How do you grip a site that is part greasy helix surface and part exposed strand, with acidic side chains around the rim? Helices like these call for nonpolar shapes that fit, while a strand offers backbone groups that need well-aimed hydrogen bonds. The target here is a TscA-family type II antitoxin from Mammaliicoccus lentus, and the binder is a nanobody. Every structure and effect below is predicted, and none is measured.

Target: MDKHLKMKVSRVTEHLDKVVTNIEDCRTHYNIVTELGVTTEQYLEKVIQYISTSLRNVYFELEHESDDYQVINEVLKVLGTSLENKKESYQVTVLDVDGQHDEIESREQFLCGILEWAFNYIIENIDLEDYTECTS

Starting nanobody: EVQLVESGGGLVQPGGSLRLSCAASGGFLSGGSVGWFRQAPGKEREFVAAIRPSDGSTAYADSVKGRFTISADNSKNTAYLQMNSLKPEDTAVYYCAKQNPFGELDWGQGTLVTVSS

The predicted pose of the binder on its target:
């Protein structure tokens, strides 16, 4: 991926990071500052739609056979499926320090997990080191 | 999606060692935890070990702590289970599994480990 495209992906990942890190703050701020009628679930769905649109712009410029193309394509598929797969609750299997656990998640919790997954999947599999803006 | 292929199983004497491999294709091993499970004949499948490739954190079943080591090599898209000091009770089919983003496990087909004198 050229540096122009890396810059676009890096901006998307910075947005993802802020949303995932500050989900409670974003929810509170959004509900206070904006007009009523937007739940946390609706907000998260709008974020997913925005991220998808931004990544689609990168996707169409990537080399079709590249590893970066495969990463972005997988993220877009997962984001799209998460919007279409609406349930009241989700049974989730977690592998962690306590071994295997089954948990029940609300759609809000599920969508937060999808966004966190997308962030981690991008930063682990796309080399963004050439584009690291350190602004203080 | 991700397809997992285990290898490295076989026949080994008590006290011996084996290293199992779990190669991923059709997706990347990173982006979720990877685990090893085992199923002995006539028993339920049980958790053995897990690793989160993002930070390297690990978990082990009590029965294998100190004897087994899970690791991952993201450049080879492969997870490993190093099994040392093997005992007859470690005889089982060993499966690797990966968390997908939807909270499900994707399973491999398994590799047989037999520990017998």
């Amino acid at each position: 991926m050229d540096k122009h495209l890396k810059m676009k992906v890096s901006r998307v990942t910075e947005h993802l990071d802020k949303v995932v890190t500050n989900i409670e703050d974003c929810r509170t701020h959004y509900n206070i500052v904006t007009e009523l009628g937007v739940t946390t679930e609706q907000y998260l769905e709008k974020v997913i739609q925005y991220i998808s649109t931004s990544l689609r712009n990168v996707y169409f410029e990537l080399e079709h056979e590249s590893d970066d193309y495969q990463v972005i394509n997988e993220v877009l598929k997962v984001l799209g499926t998460s919007l279409e797969n609406k349930k009241e609750s989700y049974q989730v299997t977690v592998l962690d320090v306590d071994g295997q656990h089954d948990e029940i998640e609300s759609r809000e919790q599920f969508l937060c997990g999808i966004l966190e997954w997308a962030f981690n999947y991008i930063i682990e599999n796309i080399d963004l080191e050439d584009y690291t803006e350190c602004t203080s | 999606e991700v397809q997992l292929v285990e290898s490295g199983g076989g026949l080994v004497q008590p006290g011996g060692s084996l290293r199992l491999s779990c190669a991923a294709s059709g997706g990347f091993l990173s982006g979720g935890s990877v685990g090893w499970f085992r199923q002995a004949p006539g028993k339920e499948r049980e958790f053995v070990a897990a690793i989160r490739p993002s930070d390297g954190s690990t978990a082990y079943a009590d029965s294998v702590k100190g004897r087994f080591t899970i690791s991952a090599d993201n450049s080879k898209n492969t997870a490993y289970l190093q099994m040392n000091s093997l005992k007859p009770e470690d005889t089982a089919v060993y499966y690797c599994a990966k968390q997908n983003p939807f909270g499900e496990l994707d399973w491999g087909q398994g590799t047989l480990v037999t520990v017998s004198s």

Numbering runs sequentially along each chain, without an antibody scheme. Spelled-out residues are the binder's, and three-letter ones are the target's unless I say otherwise. The starting design is the initial running best.

Trial 1 swaps serine 30 to aspartate, glycine 31 to arginine, alanine 97 to isoleucine and phenylalanine 102 to isoleucine. In CDR1, the serine hydrogen-bonds to Asn125, and the glycine backbone to Trp117 and Glu124. In CDR3, the alanine grazes Leu95, while the phenylalanine sits against Val78, Thr81, Phe110 and Ile114. Predicted binding after these swaps is much weaker. No reliable pose emerges, though aspartate beside Glu124 could plausibly cause repulsion.

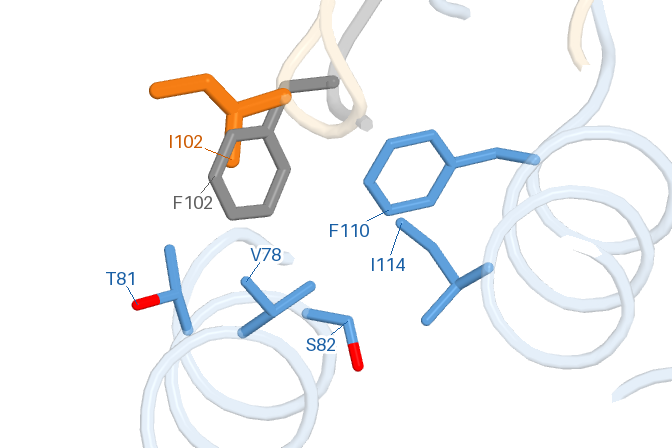
Phenylalanine 102 to isoleucine near Val78, Thr81, Phe110 and Ile114, with the old side chain gray, the new one orange and target residues blue. The close-ups each come from a single predicted structure, whose polar contacts are dashed; some don't hold up in repeat predictions, and the text doesn't count them.

Trial 2 takes phenylalanine 28 to methionine, alanine 59 to arginine, glutamine 99 to valine and proline 101 to lysine. The phenylalanine touches Val71, Tyr121 and Asn125, the alanine Val97, and the proline Val78 and Trp117; the glutamine bonds to the Thr93 and Leu95 backbone. The way I read the prediction, this is a large loss. The complex is too uncertain to interpret, but valine cannot make those side-chain bonds, and lysine brings charge to a greasy patch.

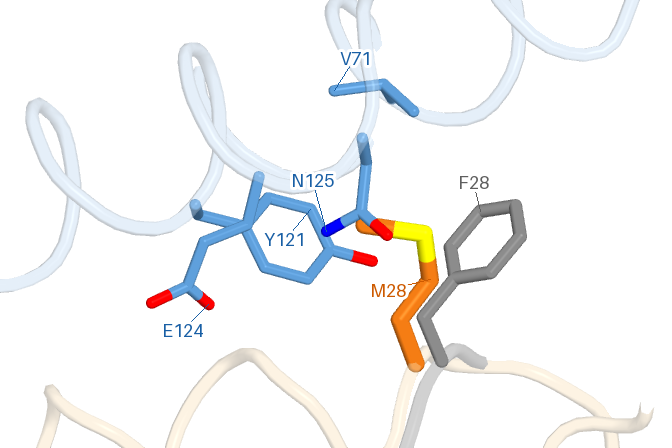
Phenylalanine 28 to methionine, overlaid on the earlier pose, near Val71, Tyr121 and Asn125.

Trial 3 changes phenylalanine 28 to tryptophan, serines 33 and 54 to threonine, and phenylalanine 102 to alanine. Both rings lie against helices, serine 33 bonds to the Leu95 backbone, and serine 54 skims Glu124. Checked in silico, it looks like a major downgrade. There is no dependable pose; I suspect alanine leaves the nonpolar pocket around Phe110 underfilled.

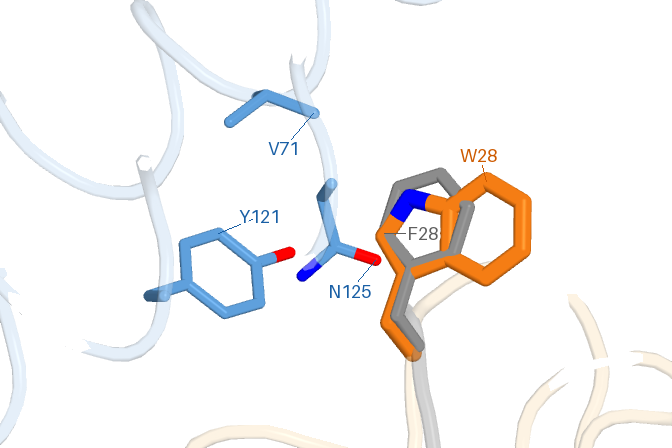
Phenylalanine 28 to tryptophan beside Val71, Tyr121 and Asn125.

Trial 4 swaps glycine 103 to phenylalanine and leucine 105 to alanine. The glycine pairs backbone to backbone with Thr93, and the leucine rests on Thr93 and Leu95. Under these swaps, modelled binding is far worse. The binder finds no clear placement, perhaps because alanine uncovers the strand or the ring disturbs the pairing.

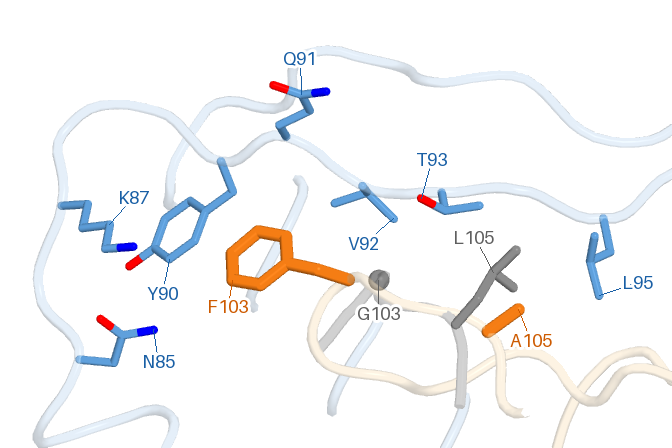
Glycine 103 to phenylalanine and leucine 105 to alanine along Val92, Thr93 and Leu95.

Trial 5 takes arginine 52 to lysine, at a CDR2 position that only brushes Asp96, and leucine 105 to arginine, again over Thr93 and Leu95. The variant is predicted to perform far worse than the running best. Its pose is unresolved, but losing the leucine's nonpolar cover is a plausible link with the previous trial.

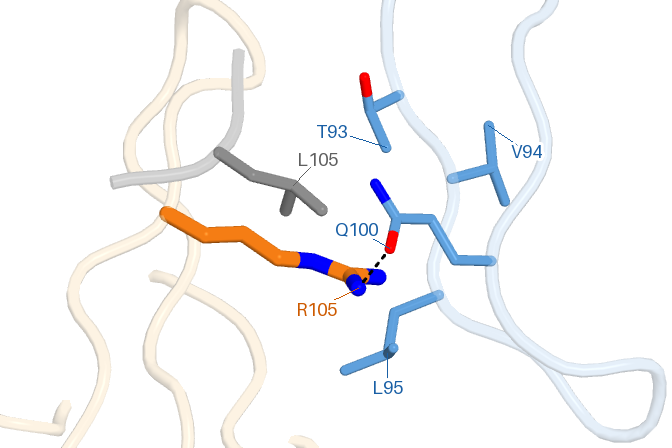
Leucine 105 to arginine near Thr93, Leu95 and Gln100.

Trial 6 combines phenylalanine 28 to tyrosine, glycine 31 to valine, serine 54 to glycine and glycine 103 to arginine. The old CDR1 pair meets the helix around Tyr121, serine 54 skims Glu124, and glycine 103 pairs with Thr93. Predicted binding afterward is about the same, so nothing carries forward. Valine contacts Asn120, Tyr121 and Glu124, while arginine keeps the backbone pairing and forms a salt bridge with Glu105. These gains may be offset: tyrosine keeps only Tyr121, and glutamine 99 loses its Leu95 bond.

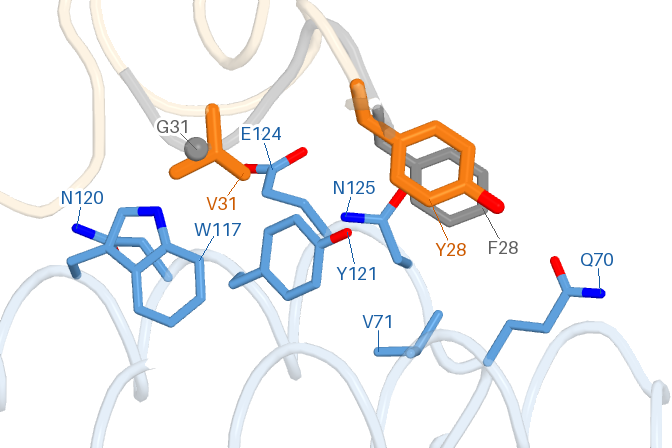
Phenylalanine 28 to tyrosine and glycine 31 to valine near Asn120, Tyr121 and Glu124.

Trial 7 swaps serine 30 to tryptophan and serine 54 to arginine. Both serines lie by Glu124, and the first bonds to Asn125. As I see the model, this is a heavy loss for binding. No trustworthy pose results; the bigger side chains may crowd the helix.

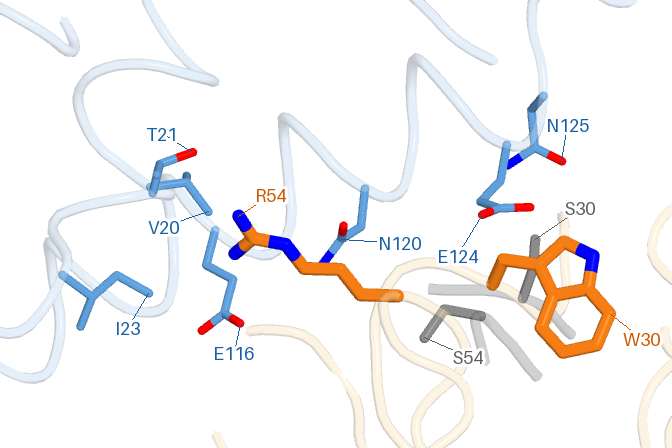
Serine 30 to tryptophan and serine 54 to arginine around Asn120, Glu124 and Asn125.

Trial 8 pairs glycine 31 to valine with proline 53 to tryptophan. The glycine backbone bonds to Trp117 and Glu124, and the proline has no lasting target contact. In silico, it looks like an upgrade, and becomes the running best. Valine nestles against Trp117, Asn120, Tyr121 and Glu124, although glutamine 99 again loses its Leu95 bond. The added packing is the visible explanation, but the tryptophan, still out of steady contact, could help indirectly.

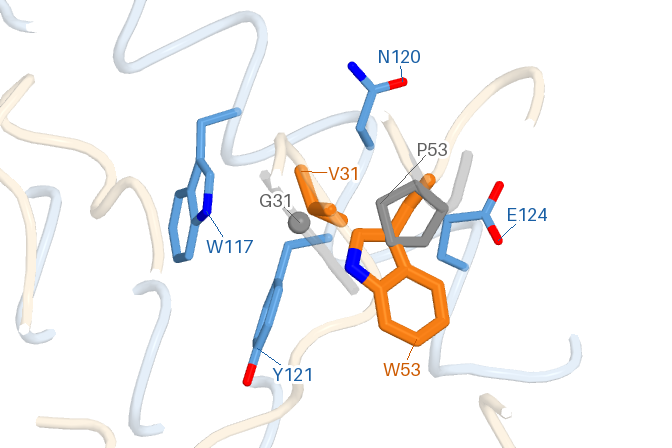
Glycine 31 to valine and proline 53 to tryptophan, shown with Trp117, Asn120, Tyr121 and Glu124.

Trial 9 changes arginine 52 to isoleucine and serine 57 to arginine, neither of which now touches the target consistently. Under this pair, computed binding is better, and both swaps stay. Isoleucine meets Asp96, arginine lies against Val97, and glutamine 99 regains its Leu95 bond. CDR2 probably helps by covering this target loop, with arginine contributing its hydrocarbon stem.

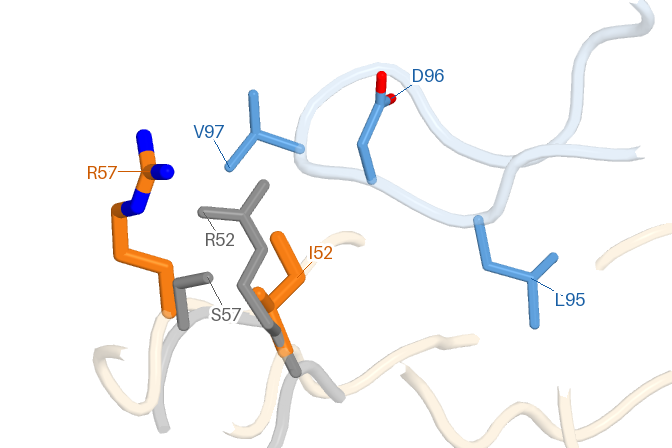
Arginine 52 to isoleucine and serine 57 to arginine beside Leu95, Asp96 and Val97.

Trial 10 takes serine 30 to arginine, isoleucine 52 to leucine, proline 101 to glycine and phenylalanine 102 to tyrosine. The serine bonds to Asn125, the isoleucine touches Asp96, and the CDR3 pair covers the nonpolar helix surface. In the model, this variant performs far worse than the running best. Arginine gains a salt bridge to Glu124 and leucine adds Val97, but glycine hardly reaches Val78 or Trp117, and tyrosine loses Phe110 and Ile114. Glutamine 99 also trades its Leu95 bond for packing. The lost CDR3 contacts likely outweigh the gains.

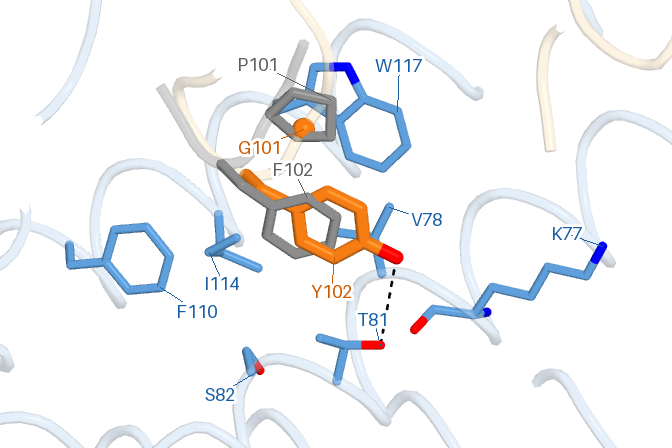
Phenylalanine 102 to tyrosine and proline 101 to glycine near Val78, Thr81, Phe110 and Trp117.

Trial 11 swaps leucine 29 to threonine, glutamine 99 to glutamate, phenylalanine 102 to leucine and glutamate 104 to glutamine. Binder positions 29 and 104 have no stable contacts, the glutamine bonds to the Thr93 and Leu95 backbone, and the ring occupies the pocket. Predicted binding is stronger, and all four carry forward. Glutamate 99 bonds to and packs against Leu95, leucine keeps Val78, Thr81 and Phe110, threonine grazes the helix, and glutamine 104 stays clear. Phenylalanine 28 leaves Val71 and Tyr121, while the CDR1 backbone gains bonds to Tyr121, Glu124 and Asn125. That reseating may explain the gain, though no single swap can claim it.

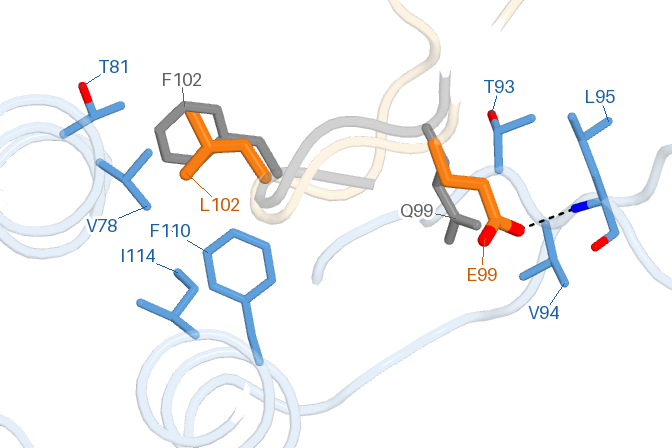
Phenylalanine 102 to leucine and glutamine 99 to glutamate near Val78, Thr81, Leu95 and Phe110.

Trial 12 combines isoleucine 52 to leucine, threonine 58 to alanine, glutamate 99 to threonine and proline 101 to leucine. The CDR2 pair lightly touches the Val97 loop, the glutamate holds Leu95, and the proline meets Val78 and Trp117. I read the prediction as a large loss. With no credible pose, I can only guess that threonine falls short of the strand or that CDR3 needs proline's rigidity.

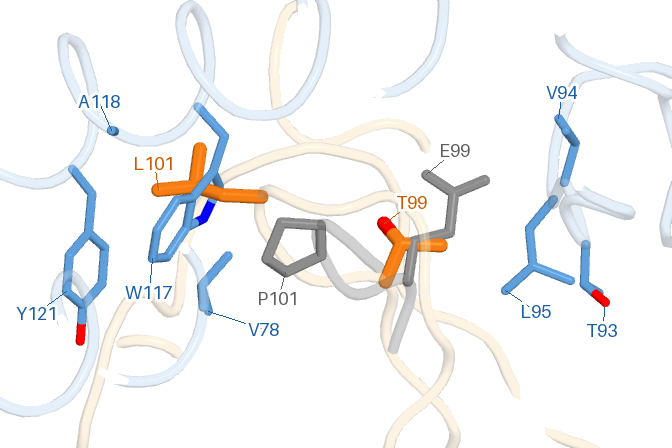
Proline 101 to leucine and glutamate 99 to threonine, overlaid on the earlier pose, near Val78, Leu95 and Trp117.

Trial 13 takes phenylalanine 28 to tryptophan and isoleucine 52 to tryptophan. The former bonds through its backbone to Asn125, and the latter brushes Asp96 and Val97. Checked computationally, it looks like a downgrade. Tryptophan 28 keeps that bond, and tryptophan 52 contacts Asp96 and bonds to the Leu95 backbone. However, serine 33 and glutamate 99 stop packing against Leu95, and leucine 102 loses Phe110, suggesting that the added bulk displaces existing contacts.

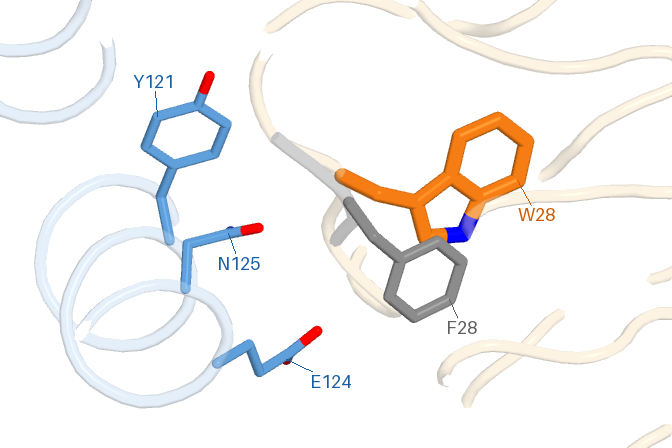
Phenylalanine 28 to tryptophan beside Tyr121, Glu124 and Asn125.

Trial 14 swaps phenylalanine 28 to lysine and leucine 102 to phenylalanine. The old residues provide the Asn125 backbone bond and the packing against Val78, Thr81 and Phe110, respectively. Modelled binding is essentially unaffected, so the running best stands. The ring recovers Ile114, and lysine lies against Tyr121 and Asn125, but glycine 27 and serine 30 lose their helix bonds. Either residue seems acceptable in the pocket.

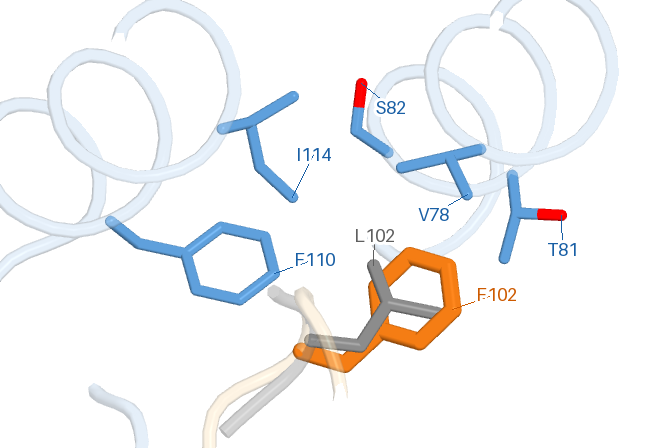
Leucine 102 to phenylalanine among Val78, Thr81, Phe110 and Ile114.

Trial 15 changes phenylalanine 28 to threonine and glycine 103 to isoleucine, where the old backbones bond to Asn125 and Thr93, respectively. The variant is predicted to perform far worse than the running best. No convincing pose forms. Size alone is a poor explanation, since arginine fit at binder position 103; branching next to the backbone may hinder strand pairing.

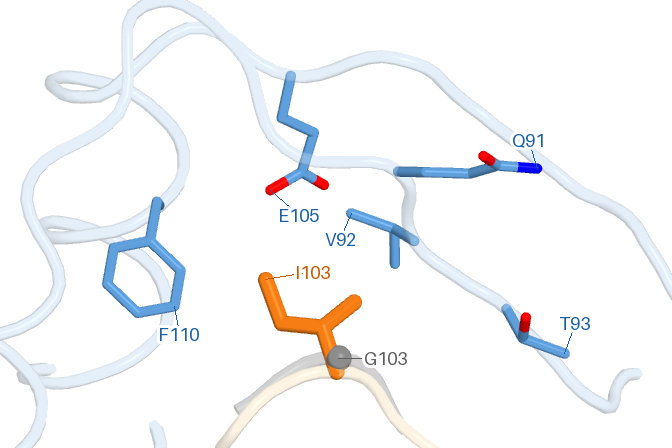
Glycine 103 to isoleucine near Val92, Thr93 and Glu105.

The overall best is the trial 11 design, which also carries the swaps from trials 8 and 9. It has a confidently modelled interface and is predicted to bind far better than the start.

Final nanobody: EVQLVESGGGLVQPGGSLRLSCAASGGFTSVGSVGWFRQAPGKEREFVAAIIWSDGRTAYADSVKGRFTISADNSKNTAYLQMNSLKPEDTAVYYCAKENPLGQLDWGQGTLVTVSS

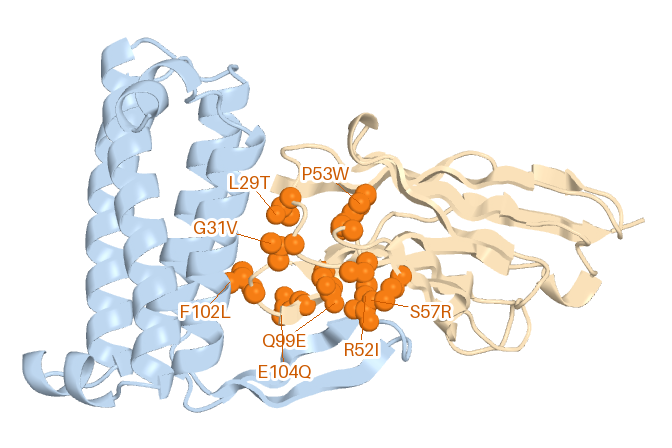
The final complex, with the target pale blue, the binder pale orange and side chains that differ from the start as orange spheres.

So what does this target want? The predictions favor nonpolar CDR3 packing against the helices: proline 101 on Val78 and Trp117, and leucine or phenylalanine at 102 reaching Phe110. Along the strand, they favor backbone pairing from glycine 103 to Thr93, leucine 105 as cover, and serine 33 plus glutamate or glutamine at 99 bonding to Leu95. Framework phenylalanines 37 and 47 support this side at Gln100 and Gly99. Around the edges, they favor small, polar serine 30 and compact valine 31 by the Glu124 helix, and isoleucine 52 with arginine 57 near the Asp96–Val97 loop.

Avoid shrinking or adding polarity to the binder's nonpolar anchors at 101, 102 and 105, shortening 99, or putting bulk or charge at 30. Be wary of large hydrophobics at 52 and 103, and of buying a salt bridge at the cost of packing. Since every trial bundles swaps, these preferences are inferences about individual positions.